The target is a DUF4276 family protein from Burkholderiales, with the sequence: MSPIALVAEDKLTQAVLQKCIREILPNHWIVRSEVKGGRGNVQRELAAYANLSKKMPVLVGVDLDGDECAPGLLAKWDQAENLLVRVAVKEIESWVLADRRRLATFLDAPPNSLPTNPEQLQDPKLELLKLARAHAGTELRGDLVPRNFGQYPRIGPAYNLRMCSFVEARWRPRVAMGHSNSLSRAIAAMERIGAA

The starting design is a minibinder of 79 residues: GVEALAPNSGGRPPPEREFKRFIRRSLRAIARDPDNIPGIAALFARHLSRDQLAEAVVVFALELSSEEWRRFMAALRRQ

A model of the two together, with the target as the first chain:
């Protein structure tokens, strides 16, 4: 088994990338999986990640909603010896939405209410919350959807718990990649790590 | 040899202080003689929990030379 390290800015990105590694890189062992609550914390450790990448693949999921940070960060990591997968937090719910059937079942939503190309959405998280608000049962809706919905959506009190659980148990990266070009490219990069 | 490095924890994984000492002493033993690597990999596989082994692998990735790292991972895979 070959080691691999994972660093993510948030829990849902961590869960999604962990699921991808387990399905695409079954011969890799996740020796480190960290959530760094913020891009400043990720930036502070860039030299350590680059040093580690000399010995093993390092996958990094970062928030690209803050334009001033992410392009400079990603450019530095393109110089590392091993492949680093770049993931925008804004786009992570687009990957989750891309397994349309499994997410529809989870939300108790009609499958035809889910977008066919979630990468076209301006706000994939908001779309997911709208679907949950419209269709989910009372308990799941209360977990995912904030009480102050619609003004500037924050997530519900158990959003990460419920969404990470769904990703771990039900979400299928190889199905979702058919509805997300960015996920398809990330999986291709992981397959190249596995072929090495 | 390297058997003197083994943590003495009665068949259980070592507690945190003993684990960190074991890692430091293992790194020193490799620095003195890289031929200690196969024996140390065997001790890691025998005595460390899954989580401790993952941490040890990360520490060794950061501290070992590229050649020592390749030897260590090859030895660990044989376990």
């Amino acid at each position: 088994m070959s080691p691999i390290a994972l660093v993510a800015e948030d829990k849902l990105t961590q869960a999604v990338l962990q699921k991808c590694i387990r399905e695409i890189l079954p011969n890799h062992w996740i020796v480190r999986s960290e959530v760094k609550g913020g891009r400043g914390n990720v930036q502070r450790e860039l030299a350590a990640y680059a040093n580690l990448s000399k010995k093993m693949p390092v996958l990094v999921g970062v928030d690209l909603d803050g334009d001033e940070c992410a392009p400079g960060l990603l450019a530095k990591w393109d110089q590392a010896e091993n492949l680093l997968v770049r993931v925008a937090v804004k786009e992570i719910e687009s990957w989750v939405l891309a397994d349309r059937r499994r997410l529809a079942t989870f939300l108790d939503a009609p499958p035809n209410s889910l977008p066919t190309n979630p990468e076209q959405l301006q706000d994939p998280k908001l779309e997911l919350l709208k679907l949950a608000r419209a269709h989910a049962g009372t308990e799941l809706r209360g977990d995912l959807v904030p009480r102050n919905f619609g003004q500037y959506p924050r997530i519900g009190p158990a959003y990460n718990l419920r969404m990470c659980s769904f990703v771990e148990a039900r979400w299928r990266p190889r199905v979702a990649m058919g509805h997300s070009n960015s996920l398809s490219r990330a999986i291709a990069a992981m397959e190249r790590i596995g072929a090495a | 040899g390297v058997e003197a490095l083994a943590p003495n924890s009665g068949g259980r994984p070592p507690p945190e202080r003993e684990f960190k000492r074991f890692i430091r002493r293992s790194l020193r033993a490799i620095a003195r003689d890289p031929d200690n690597i196969p024996g140390i990999a065997a001790l890691f596989a025998r005595h460390l929990s899954r989580d401790q082994l993952a941490e040890a692998v990360v520490v060794f990735a950061l501290e070992l030379s590229s050649e020592e790292w390749r030897r260590f991972m090859a030895a660990l895979r044989r376990q």

The site combines the target's N-terminus (M1, S2 and P3), a stretch that carries W29, V31 and R32, and a helical patch of N51, L52, K54 and K55, followed by M56 in a loop. The binder meets it mainly through helix 3. At the start, binder L53, A54, V57 and V58 cover the area around target W29 and V31, while binder A61 and L62 lie against the helical patch. Helix 4 adds W69 and M73, both touching target P3. All structures and changes in binding described here are computational predictions, not experimental observations. Each candidate is made from the parent, meaning the best design so far, and is compared with it.

The first candidate carries R70->E, and predicted affinity rises. Position 70 is in binder helix 4, and neither the arginine nor the glutamate makes lasting contact with the target. Reversing the charge might suit a site that carries lysines and an arginine, or might help the binder's own helix, but the contacts do not explain the gain. E70 is carried forward in the new parent.

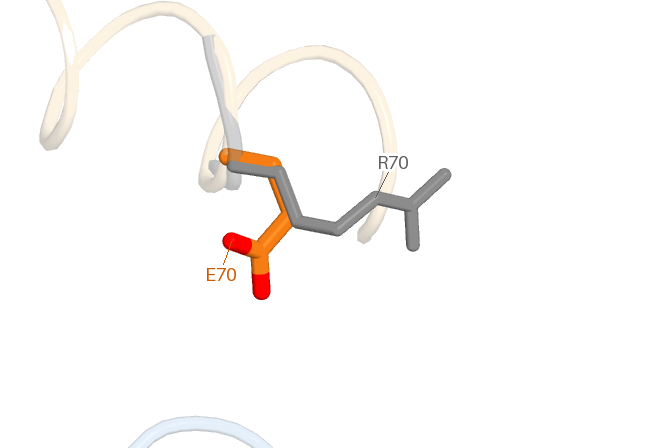
The binder's R70->E is shown with the old side chain in gray and the new one in orange; target residues, blue in close-ups, are too distant to be drawn here. Here and below, any dashes link polar atoms that lie close in one sampled model; the text follows the consensus of the predictions, so the two can differ.

With W69->F, next door in helix 4, predicted affinity falls. The tryptophan rests against target P3, K55 and M56 and donates a hydrogen bond to the backbone of K55. Phenylalanine still reaches P3 and K55, but its smaller ring loses M56 and has no NH to offer the backbone. Those losses plausibly account for the fall in this parent, which keeps W69.

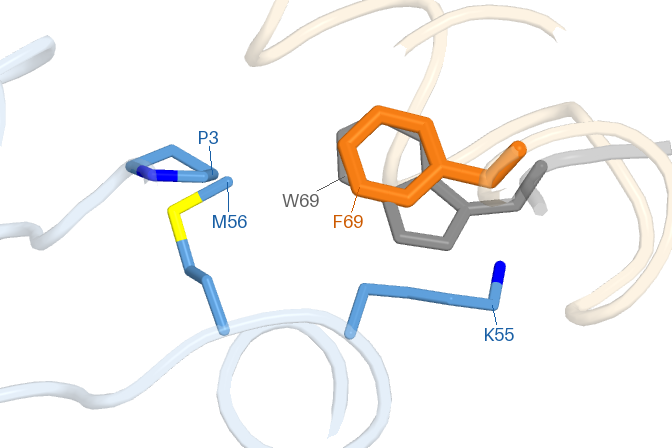
W69->F on the binder, with target P3, K55 and M56.

Combining S9->T/W69->F also lowers predicted affinity. Binder position 9 is in a loop and does not engage the target as either serine or threonine. F69 again gives up target M56 and the hydrogen bond to the K55 backbone. Binder S66 now leans on target K55, but the candidate trails the parent even with that added contact, and it is set aside.

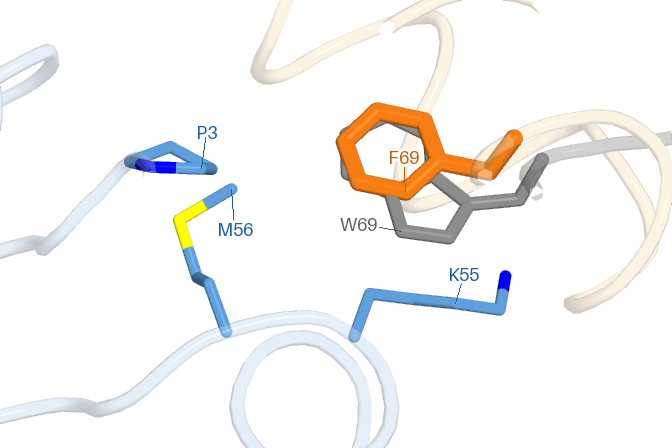
The W69->F mutation of S9->T/W69->F, beside target P3, K55 and M56.

For D33->N/W69->F, predicted affinity falls again. The mutation at binder position 33 removes a negative charge from a residue that has no stable target contact before or after. F69 behaves as it does alone, retaining target P3 and K55 without the tryptophan's other interactions. The ring change is the likelier cause of the fall, and neither mutation is adopted.

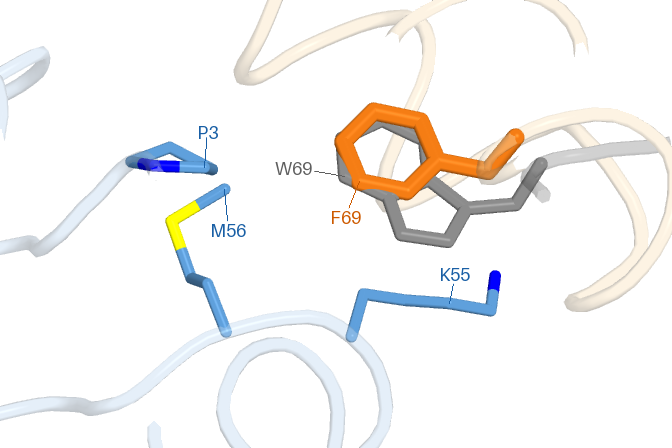
Target P3, K55 and M56 around W69->F in the D33->N/W69->F candidate.

A61->E, in helix 3, sends predicted affinity sharply down. In the parent, this alanine sits against target K55 and also hydrogen-bonds to it through the binder backbone. With glutamate there, the binder can no longer be placed on the target with confidence. An acid beside a lysine may look attractive, but a backbone hydrogen bond requires the chains to come close, and there is probably too little room for a long, charged side chain. A61 stays.

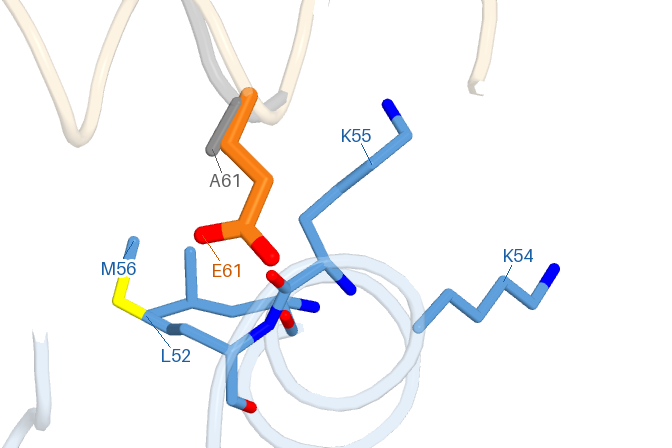
A61->E, with the candidate laid onto the parent's pose, near target L52, K54, K55 and M56.

The pair E63->R/W69->F raises predicted affinity. Binder position 63, in helix 3, has no persistent target contact with either charge. F69 now touches only target K55, giving up P3, M56 and the backbone hydrogen bond, while binder S66 gains a contact with K55. Because W69->F alone lowers predicted affinity in the same parent, the comparison points to E63->R as the mutation that turns the result around.

How it does so is unclear, since the S66 contact also appears in the unsuccessful S9->T/W69->F candidate. An altered charge balance or a small shift between helices 3 and 4 is possible. E63->R is not tested alongside W69, so the result does not show that phenylalanine has become the better ring. Both mutations join E70 in the new parent.

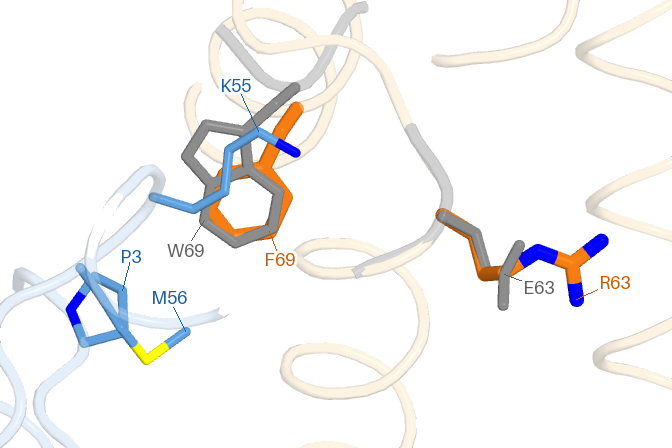
The binder mutations E63->R/W69->F, with target P3, K55 and M56.

Predicted affinity falls steeply with A61->F/R77->W. In the parent, binder A61 holds its close position against target K55, and R77 in helix 4 hydrogen-bonds to the backbone of target M1. With both replaced by aromatic residues, no reliable bound arrangement emerges. Crowding at position 61 would agree with the glutamate result, although a cost from replacing R77 cannot be separated out. The parent is unchanged.

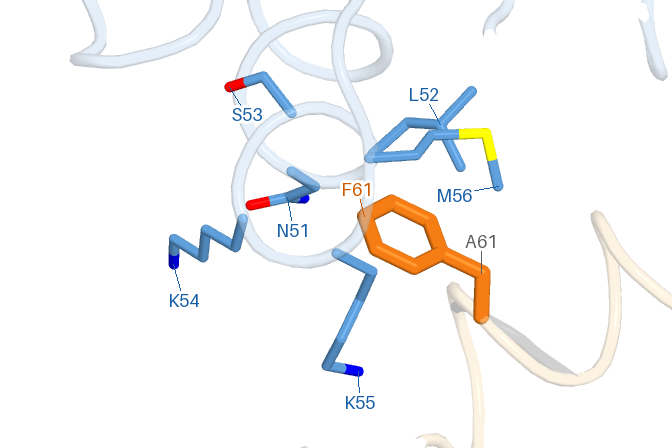
A61->F from A61->F/R77->W, superimposed on the parent's pose, with target residues N51 through M56.

L53->E/A61->Q likewise brings a large fall in predicted affinity. Binder L53 normally lies against target W29, and binder A61 against target K55, so the pair alters helix 3 at two well-separated points. The candidate's position on the target becomes uncertain. Putting a charge against the tryptophan and lengthening the side chain at 61 could each be harmful, and this pairing cannot apportion the damage. Both mutations are dropped.

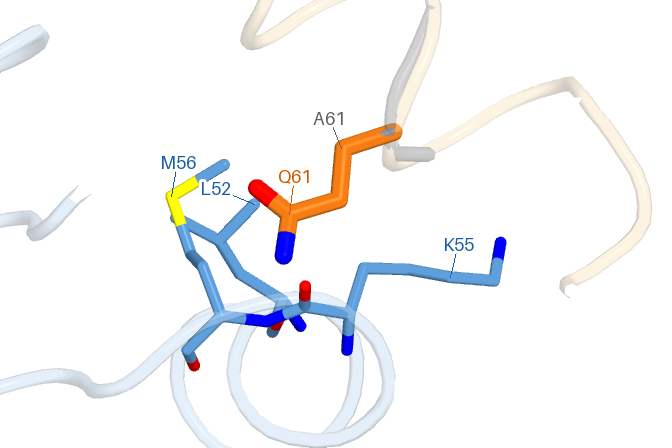
A61->Q from L53->E/A61->Q, placed in the parent's pose beside target L52, K55 and M56.

A45->V leaves predicted affinity about level. The position belongs to binder helix 2, and neither alanine nor the bulkier, branched valine holds a contact with the target. The added hydrophobic surface apparently has nothing to work with at this site, and the parent retains A45.

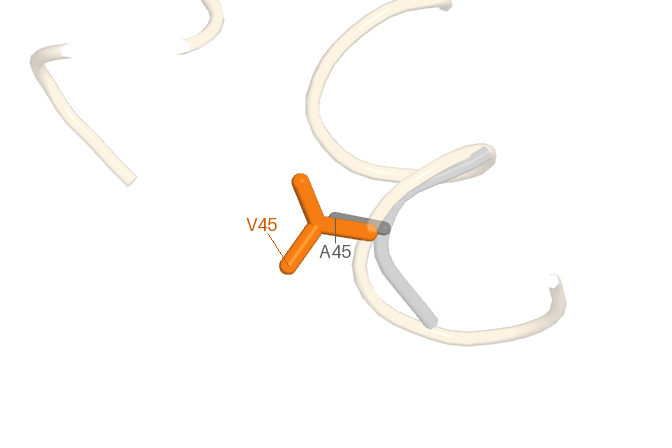
A45->V on the binder, with no target residue near enough to be drawn.

After F69->S, predicted affinity drops a long way. The parent's phenylalanine rests on target K55, whereas serine only grazes it. The effect also spreads, as binder L62 loses its contact with target N51 and binder S66 loses its contact with K55. Lysine has a long hydrocarbon stem that an aromatic ring can cover, and both tryptophan and phenylalanine reach this one. Bulk at position 69 therefore seems to help seat the neighbouring part of the binder as well. F69 is kept.

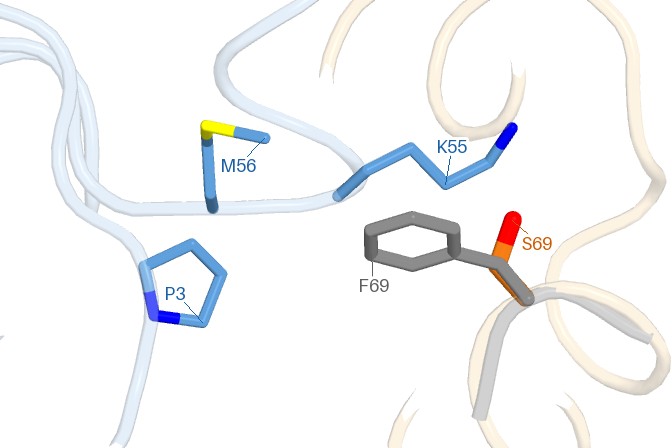
F69->S on the binder, alongside target P3, K55 and M56.

The mutation R77->K makes little difference to predicted affinity. Arginine's hydrogen bond to the backbone of target M1 gives way to a packing contact between the lysine and the same residue. Both side chains are long, flexible and positive, and the result suggests that this particular hydrogen bond is dispensable. With no clear gain, R77 remains.

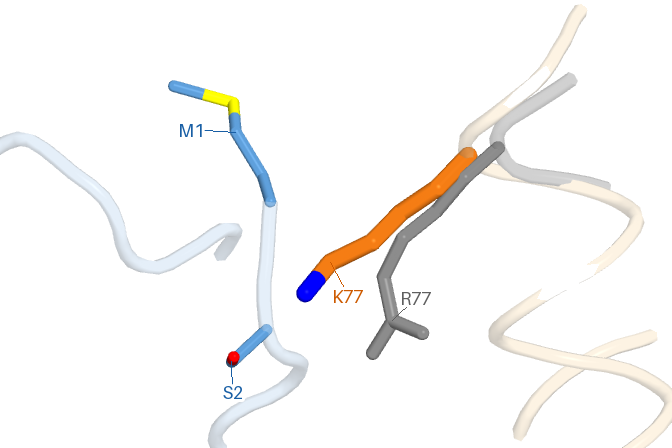
R77->K on the binder, next to target M1 and S2.

With E55->D in binder helix 3, predicted affinity holds roughly steady. The parent's glutamate forms a salt bridge with target R32, while aspartate, shorter by one methylene, keeps no regular contact with the target. The bridge may contribute little overall, as is common when charged groups can interact with water instead. The parent keeps E55.

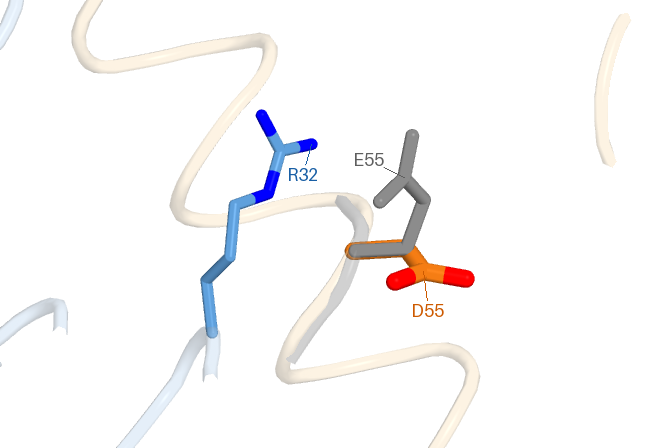
The binder's E55->D and the target's R32.

A54->Y/V58->Q cuts predicted affinity severely. These binder residues are one turn apart on helix 3, where A54 fits against target W29 and V31, and V58 against target V31 and R32. Once they are replaced, the prediction finds no trustworthy placement for the binder. Tyrosine may be too large for the alanine's space, and glutamine puts a polar amide where a compact hydrophobic group sat. Either or both could be responsible, and neither is retained.

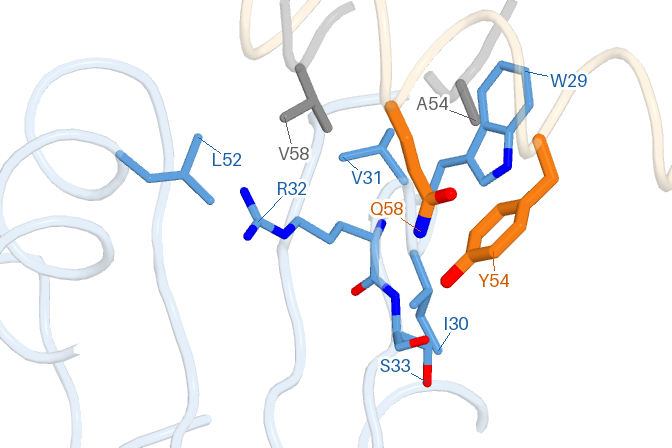
A54->Y/V58->Q overlaid on the parent's pose, with target W29 through S33 and L52.

Predicted affinity falls with L53->F. Both the leucine and the phenylalanine contact target W29 from binder helix 3, so no lost partner explains the result. Two aromatic rings can pair well when their geometry allows it, but here the branched leucine may simply fit better than a rigid, flat ring. L53 stays in place.

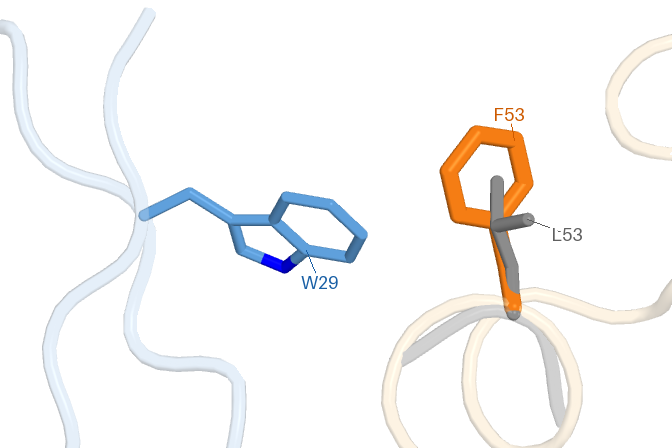
L53->F on the binder, beside target W29.

The candidate I23->V/E67->A has about the same predicted affinity as the parent. It trims a hydrophobic side chain in binder helix 1 and removes a negative charge from helix 4. Neither position has a sustained target contact before or after, which fits the neutral result. The pair is not carried forward.

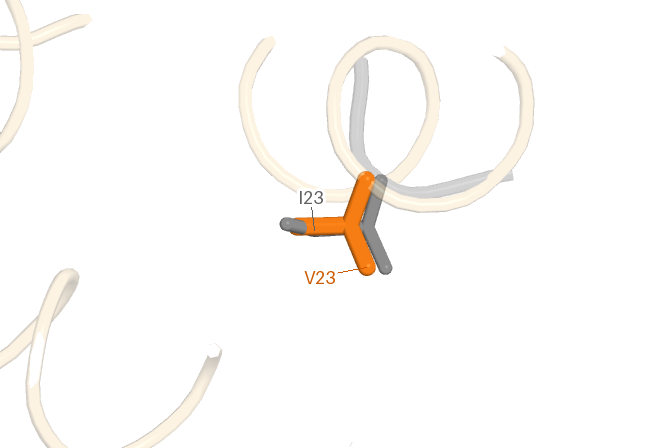
I23->V from I23->V/E67->A, with no target residue close enough to appear.

L62->N/S65->Y lowers predicted affinity. Binder L62, in helix 3, nestles against target N51 and L52, and asparagine makes only glancing contact with them. In the following binder loop, position 65 just brushes target K55 whether it is serine or tyrosine. The loss of the leucine's hydrophobic packing is the more evident explanation, though the two mutations are not tested apart. The parent stands.

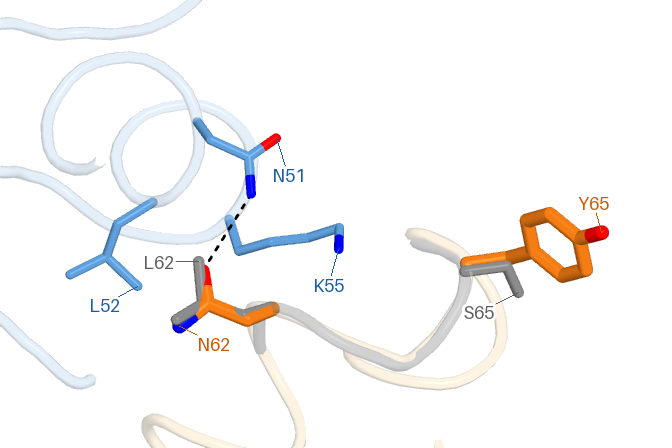
L62->N/S65->Y on the binder, with target N51, L52 and K55.

With A54->F/A61->Y, predicted affinity falls far below the parent's. Binder A54 faces target W29 and V31, and binder A61 faces target K55. Replacing both methyl groups with rings leaves the complex without a dependable predicted arrangement, probably because helix 3 can no longer lie close to the target. This agrees with the other enlargements at these positions, although position 54 is never changed alone. Both alanines remain.

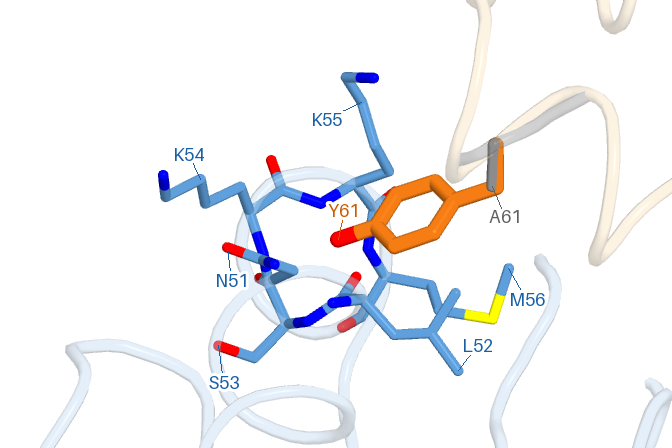
A61->Y from A54->F/A61->Y, laid onto the parent's pose, with target N51 through M56.

V58->W produces a large drop in predicted affinity. The binder's valine contacts target V31 and R32; tryptophan keeps R32 but trades V31 for L52. Further along helix 3, A61 no longer packs against target K55, and binder L62 loses both target N51 and L52. The large ring seems to wedge the helix away from the target, gaining a partner at its neighbours' expense. V58 is retained.

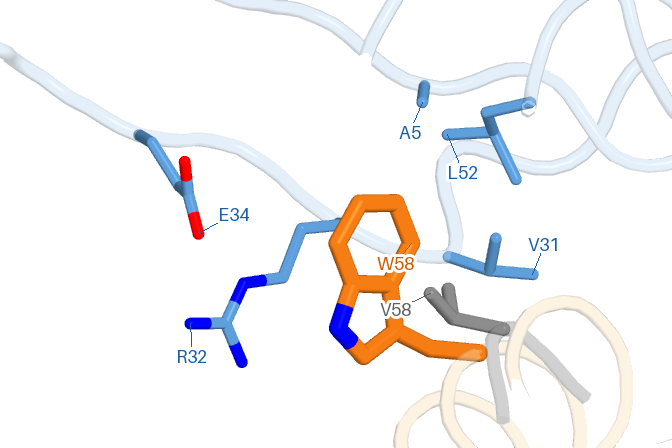
V58->W on the binder, among target A5, V31, R32, E34 and L52.

The best design overall carries E63->R/W69->F/R70->E, and its predicted affinity is far above that of the starting design. Its interface is modelled with confidence, and its sequence is: GVEALAPNSGGRPPPEREFKRFIRRSLRAIARDPDNIPGIAALFARHLSRDQLAEAVVVFALRLSSEEFERFMAALRRQ

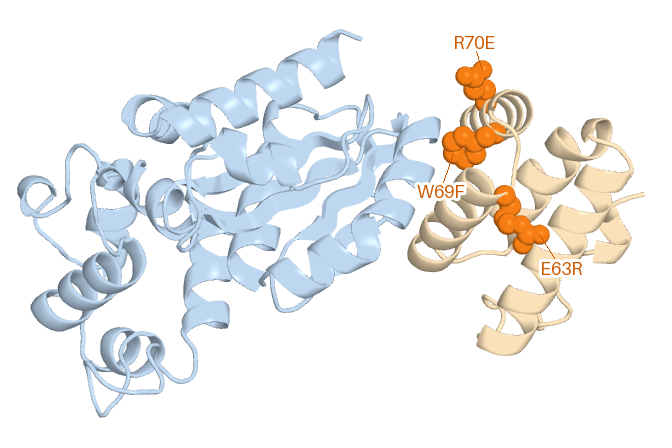
The whole final complex, with the target in pale blue, the binder in pale orange and the side chains that differ from the start as orange spheres.

For this target, the predictions favor a closely seated helix 3 with a face of small and aliphatic side chains. Binder L53 covers target W29, binder A54 and V57 meet W29 and V31, and binder V58 meets V31 and R32. Binder L62 supplies hydrophobic bulk against target N51 and L52. Target K55 is a focus of the interface, with hydrogen bonds from the backbones of binder A61 and L64 and packing from A61, S66 and F69. Position 69 appears to need a large side chain such as an aromatic ring, with phenylalanine coming out ahead only in the company of R63. Binder M73 and R77 extend the interface to the target's N-terminus, though M73, like V57, is untested.

The predictions also favor binder E70 and, alongside F69, R63, although neither makes a steady target contact. They are largely indifferent to the salt bridge from binder E55 and to lysine in place of R77. What they disfavor most is enlarging A61, putting tryptophan at 58 or shrinking 69 to serine, with a smaller penalty for phenylalanine at 53. On the weaker evidence of paired mutations, they also argue against aromatic rings at binder position 54 and against polar or charged side chains at 53, 58 and 62.